We start with a helical minibinder of 73 residues, which lays its second and third helices across a mostly helical patch of its target, a phosphopantetheine binding protein from Kitasatospora.

Here is the target: MQTTDTLARTVHETWAAALGHDRFNDDDYFFSVGGTSLSALKVAARLTAALGRQVPVRLIFTCQTVSALTAALAQPN

And here is the starting design: SSEELAKELIEKAREKAISLGLSKEKVEKVVNELKEGVDEIKEEIKDEKERKRFIREVFPFFIEFVIFIIANQ

In silico complex, binder last:
Amino acid sequence: MQTTDTLARTVHETWAAALGHDRFNDDDYFFSVGGTSLSALKVAARLTAALGRQVPVRLIFTCQTVSALTAALAQPN
Amino acid sequence: SSEELAKELIEKAREKAISLGLSKEKVEKVVNELKEGVDEIKEEIKDEKERKRFIREVFPFFIEFVIFIIANQ
Repeated sequence: MQTTDTLARTVHETWAAALGHDRFNDDDYFFSVGGTSLSALKVAARLTAALGRQVPVRLIFTCQTVSALTAALAQPN
Repeated sequence: SSEELAKELIEKAREKAISLGLSKEKVEKVVNELKEGVDEIKEEIKDEKERKRFIREVFPFFIEFVIFIIANQ
């Protein structure tokens, strides 16, 4: 099972892969550090594959930060 | 198949963009963005069953978002 710290690292890494750089903090807004609609979709798809459960792209748009997205994903359902 | 579903959803999105009055240029921007989105999904989700479910359940929200953004440019 992933811990919250491990989940946050996974989310951070998916952002870095989608953005093509890792120059951001876990409280930076996705779209402020180079996020686009396509990279948001890539994050959702990549997390879906990594976690083995559907990650709606809506969460990327509404959570906006690694910390918030991690918190949303840490809930069991 | 996931490819057939994606093509169907993209064509429906084209019709939606036309019905909303988007210019021919904007309609093509919508379609091209959605095709790129499908390519990203195919790259990240290799399992066909999981990919088809993602396209059915998640991709429609992305479609609406793309149409909204381009319509307001």

Every structure and verdict here comes from computed predictions, and no affinity has been measured.

Along the binder's helix 2, E33 and E36 rest on target L38, I41 meets target L41, and E44 forms a salt bridge with target R46. Binder I45, in the following loop, covers target A45 and T48. From helix 3, F54, F59 and F62 gather around target L41, E50 and R53 lie against target T48 and Q54 respectively, and V58, F61 and F65 reach toward the target's stretch from P56 to F61. Each variant is made from the current lead, the best design so far, and compared with it.

We begin with E50A, and the predicted effect on affinity is strongly beneficial. The glutamate in helix 3 leans on target T48, while the alanine only grazes target Q54, and binder F54 gains a backbone hydrogen bond to that glutamine. Removing a long, charged side chain may let this end of the helix settle more comfortably. E50A is carried forward.

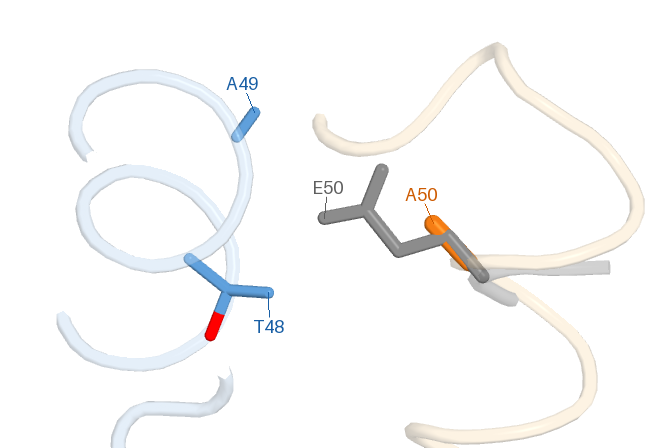
E50A beside target T48 and A49, with the old side chain in gray, the new one in orange and the target's residues in blue. In every panel, a dashed line is a polar contact in that particular model; a bond that most other predictions lack is treated as absent in the text.

For F54T, the model expects binding to fall sharply. The phenylalanine in helix 3 spreads over target L41, A44, A45, T48 and Q54, and with threonine the binder can no longer be placed reliably. A small polar side chain probably cannot cover this largely nonpolar surface. We keep F54.

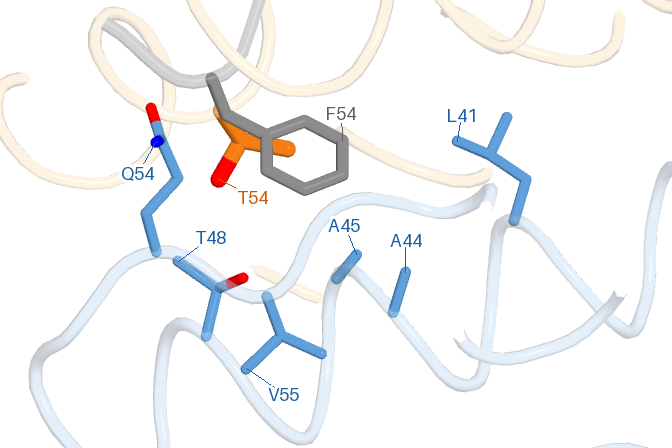
F54T among target L41, A44, A45, T48, Q54 and V55.

With F65Q introduced, the binder's predicted affinity rises. Farther along helix 3, the phenylalanine touches target S37 and F61, and the glutamine keeps only the latter. Elsewhere, binder E40 meets target L38 as binder E33 withdraws, while at target Q54, packing by binder R53 and F54 gives way to packing by V58 and a hydrogen bond from E57. The gain may come from this broader adjustment. The current lead now carries E50A and F65Q.

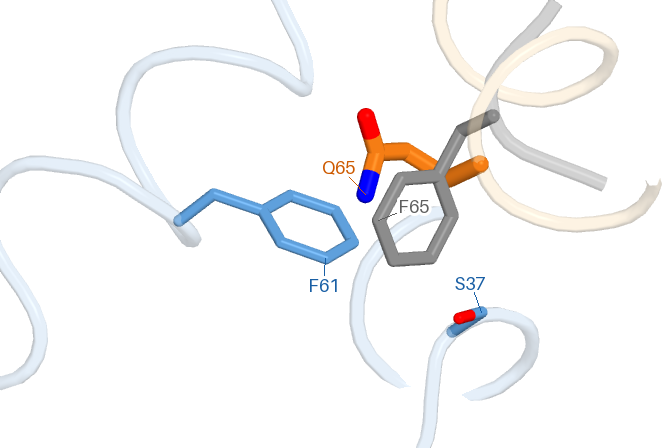
F65Q with target S37 and F61.

Introducing I69N greatly decreases the computed affinity. The isoleucine in helix 3 only brushes target S37, and the asparagine makes a hydrogen bond to it. Yet binder E44 loses a salt bridge to target K42, and the contacts around target Q54 rearrange, costing binder E57 its hydrogen bond. The new bond apparently fails to repay these losses, and asparagine also suits a helix less well. I69 stays.

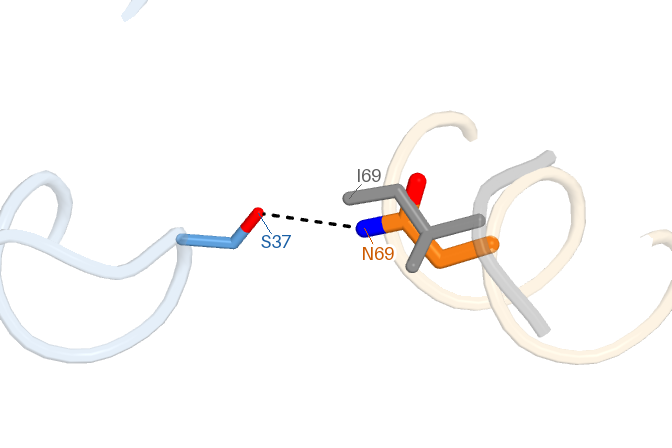
I69N next to target S37.

If we introduce E57N, the predicted verdict is essentially no change. The glutamate in helix 3 hydrogen bonds to target Q54, which the shorter asparagine scarcely reaches. That suggests this bond contributes little on its own, and the current lead stays as it is.

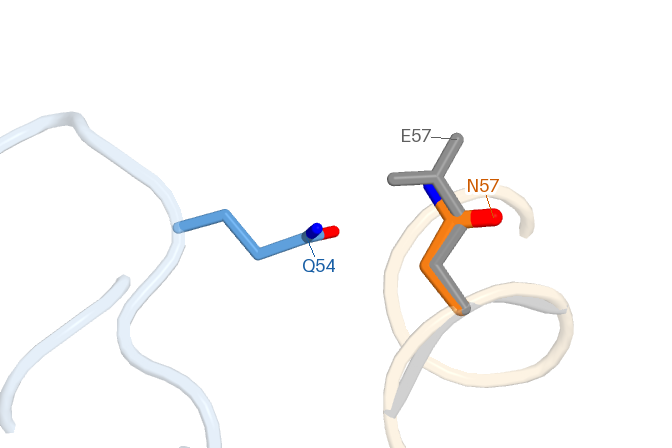
E57N next to target Q54.

With E36W in place, the binder is predicted to fall far short of the current lead. Both side chains rest on target L38 from helix 2, so the contacts do not explain the result. Offering a leucine a larger hydrophobic partner is no guarantee of a gain, and we keep E36.

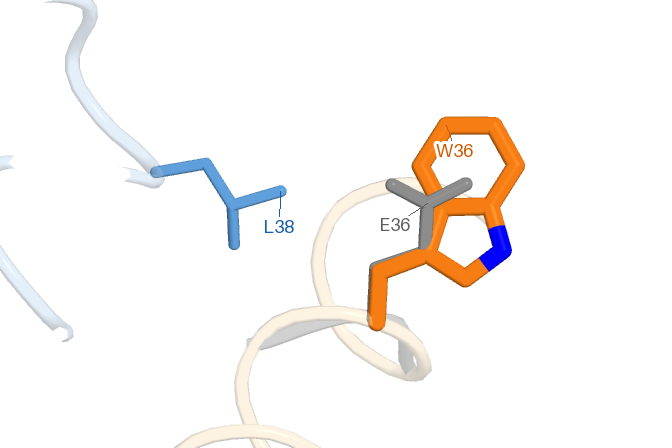
E36W with target L38.

The expected effect of F61N on affinity is severely detrimental. The binder's ring in helix 3 lies against target V57, R58 and F61, whereas asparagine just skims V57 and R58. Although binder E33 regains target L38, binder E40 loses both that leucine and its salt bridge to target K42, and binder F59 leaves target L41. The ring seems to help seat both helices, and it stays.

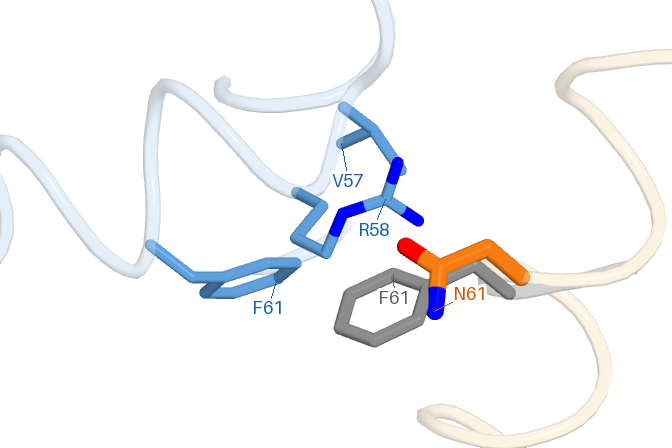
The binder's F61N change, with target V57, R58 and F61.

For R53Y, the model expects a steep drop in binding. In the current lead, this arginine in helix 3 makes only glancing contact with target Q54, yet tyrosine leaves the binder without a dependable placement. So faint a contact does not account for so large a loss. The change is set aside.

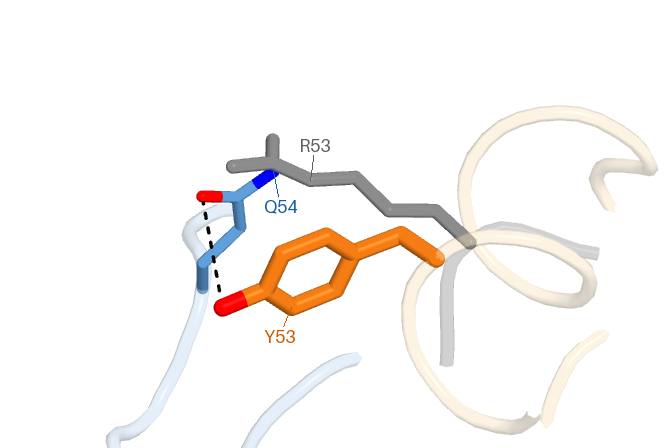
R53Y beside target Q54.

With F54L introduced, predicted affinity falls a long way. The phenylalanine covers target L41, A44, A45 and T48, with a backbone hydrogen bond to target Q54, and the leucine variant yields no trustworthy arrangement of the complex. Taken with the threonine result, this suggests that the site needs the size and flat shape of the ring as well as its nonpolar character. F54 remains.

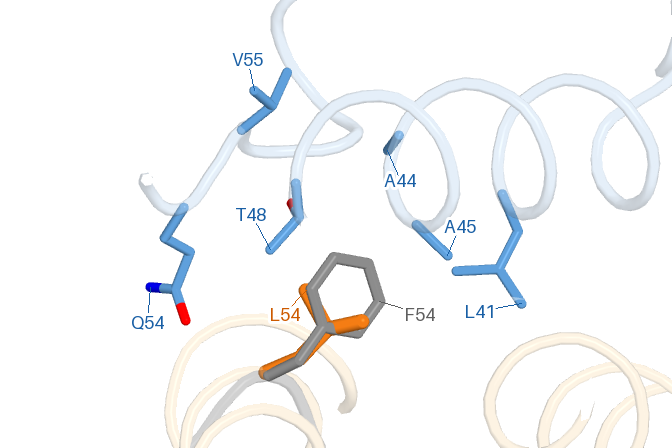
F54L laid onto the earlier design's pose, with target L41, A44, A45, T48, Q54 and V55.

Introducing I45A sharply decreases the modelled affinity. From the loop between helices 2 and 3, isoleucine reaches target A45 and T48, and with alanine the binder's position becomes uncertain. Binder F54 touches those same residues, so the isoleucine plausibly completes a shared nonpolar patch that a methyl group cannot. We keep I45.

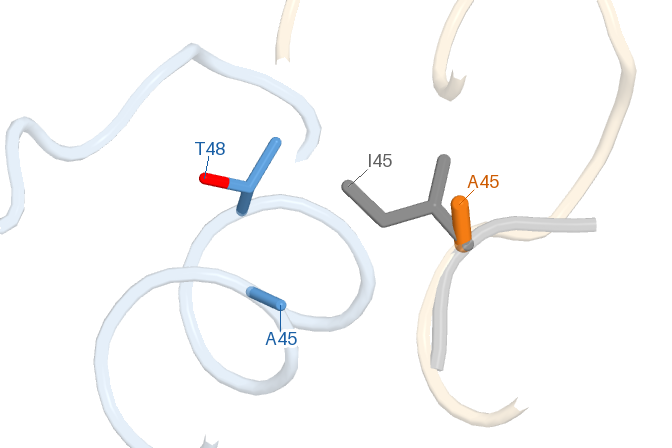
I45A laid onto the earlier design's pose, with target A45 and T48.

If we introduce R53H, the computed verdict is a large impairment. Histidine, like arginine, only grazes target Q54, but the salt bridge from binder E44 to target K42 disappears, as does the hydrogen bond from binder E57 to target Q54. The harm may be indirect, through a shift in how the binder sits. The current lead is unchanged.

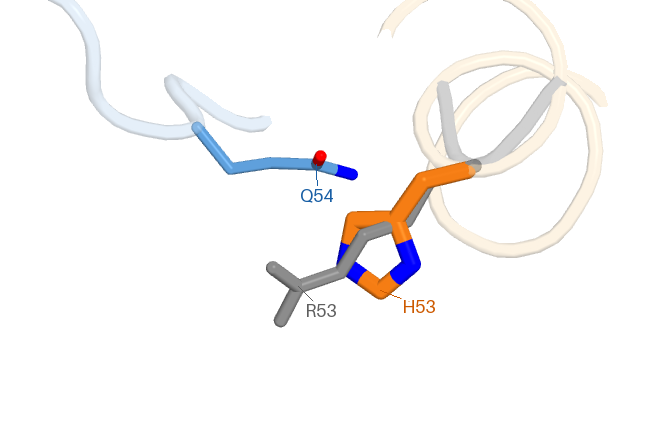
R53H beside target Q54.

With F59H in place, the binder is expected to underperform the current lead by a wide margin. The phenylalanine in helix 3 rests on target L41, and with histidine the complex cannot be modelled with confidence. A more polar ring may disturb this nonpolar cluster or the binder's own core. We keep F59.

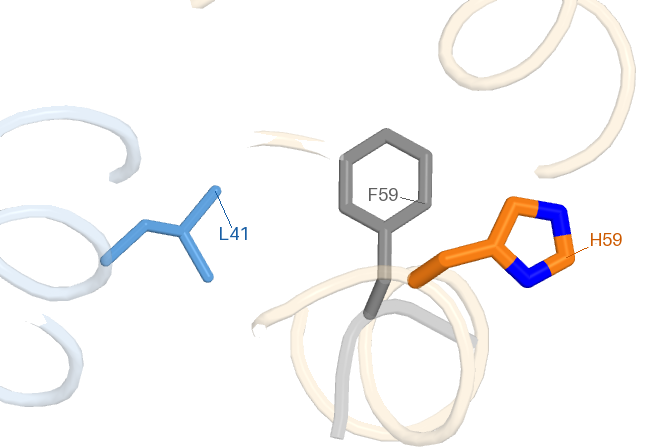
F59H with target L41.

The predicted effect of R53M on affinity is strongly detrimental. Methionine sits more closely against target Q54 than arginine does, and that glutamine also gains packing from binder F54 and a backbone hydrogen bond from binder A50. It loses its contacts with binder E57 and V58, however, and binder E44 again loses its bridge to target K42. Closer local packing may come at the expense of the wider fit, and R53 stays.

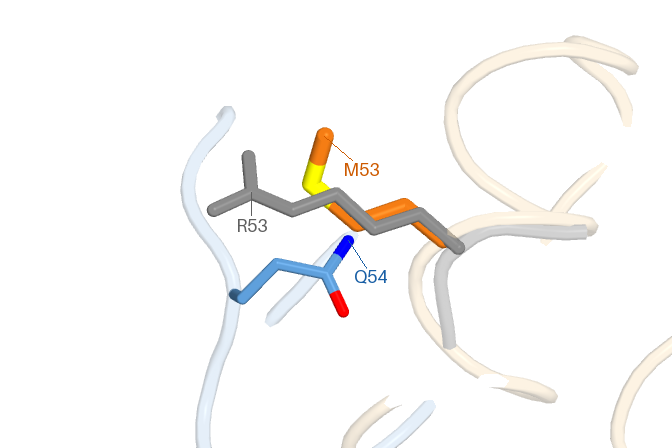
R53M beside target Q54.

For V58N, the model expects binding to rise. The valine in helix 3 lies against target Q54, P56 and V57. Asparagine keeps the contacts with P56 and V57 and adds a hydrogen bond to the backbone of target V57, which valine's side chain cannot make and which plausibly explains the gain. Meanwhile, target Q54 trades its hydrogen bond with binder E57 for a backbone hydrogen bond with binder A50 and packing from R53, and binder F59 leaves target L41. V58N joins E50A and F65Q in the current lead.

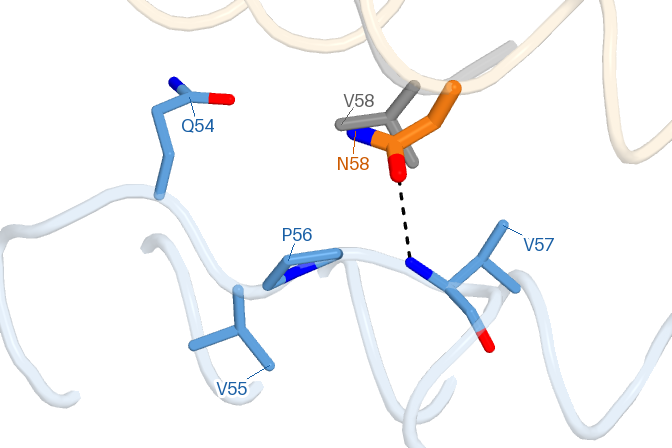
V58N with target Q54, V55, P56 and V57.

With E33D introduced, predicted affinity holds about steady. The glutamate in helix 2 only brushes target L38, and aspartate has no lasting contact with the target. Target K42 also loses packing from binder E40 and its salt bridge with binder E44, which cautions us against blaming the earlier losses on that bridge alone. The change is not carried forward.

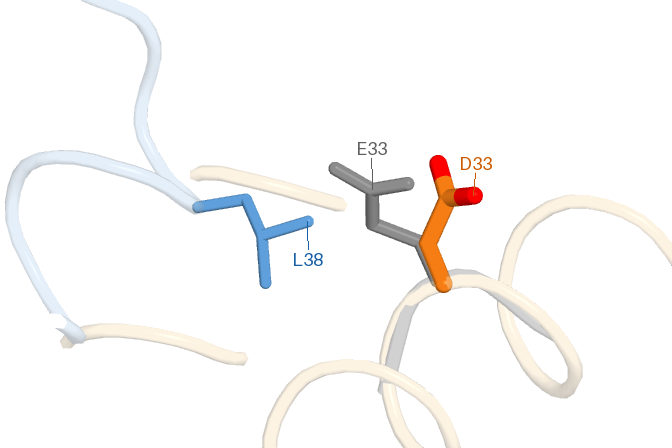
E33D with target L38.

Introducing R53D leaves the expected affinity about the same. Arginine now rests against target Q54, and the shorter aspartate hardly reaches it. In this lead, neither that packing nor the positive charge appears essential. We retain R53.

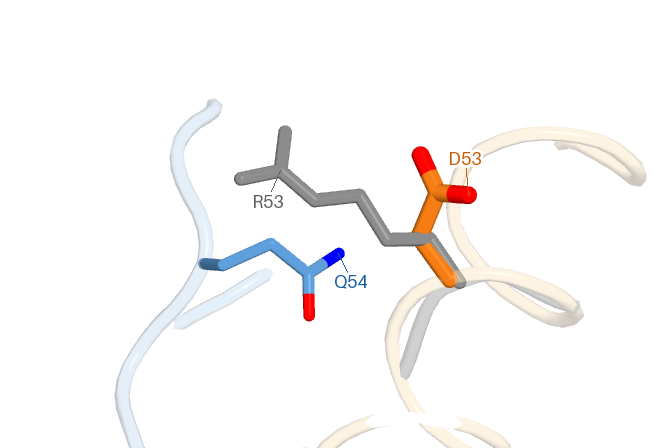
R53D beside target Q54.

If we introduce R53E, the predicted verdict is no appreciable change. Glutamate lies against target Q54 much as arginine does, and the current lead stands. The position may prefer charged side chains of either sign, but the acidic variants contain V58N while the tyrosine, histidine and methionine variants do not, so we cannot separate side chain from background.

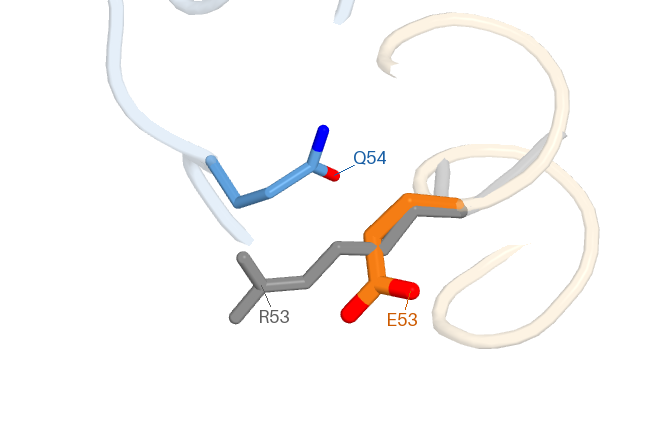
R53E beside target Q54.

The best design of the series therefore carries E50A, V58N and F65Q. It is predicted to bind far better than the start, and its interface is modelled with confidence.

Its sequence is: SSEELAKELIEKAREKAISLGLSKEKVEKVVNELKEGVDEIKEEIKDEKARKRFIRENFPFFIEQVIFIIANQ

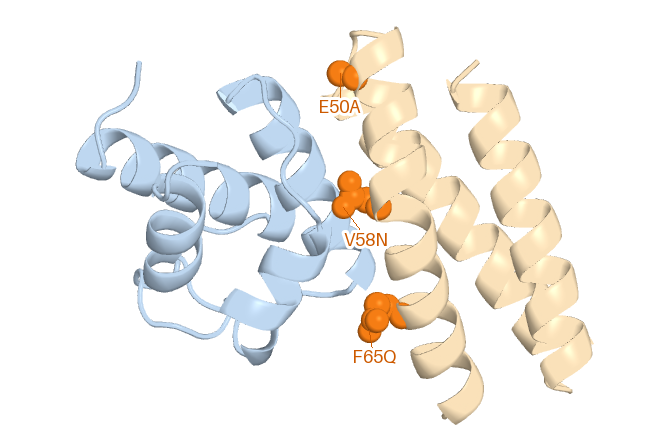
The whole final complex, with the target in pale blue, the binder in pale orange and the side chains changed by E50A, V58N and F65Q as orange spheres.

So what does this target want from a binder? The predictions favor large aromatic side chains at binder position 54, over target L41, A44, A45 and T48, and at position 61, against target V57, R58 and F61. They also favor a bulky nonpolar residue at binder position 45 and phenylalanine over histidine at 59. Binder I41 and F62 add packing on target L41, while binder E40 pairs with target K42 and binder E44 with target K42 and R46, though no variant tests these positions.

Around that core, the predictions favor a small residue at binder position 50, an asparagine at 58 that can hydrogen bond to the target's backbone, and glutamine over phenylalanine at 65. Binder positions 33 and 57 tolerate the shorter polar side chains tried, and 53 accepts either charge in the design with N58. The predictions argue against shrinking the main nonpolar side chains or making them polar, and against tryptophan at 36, asparagine at 69, and tyrosine, histidine or methionine at 53, even where such a change adds a contact of its own.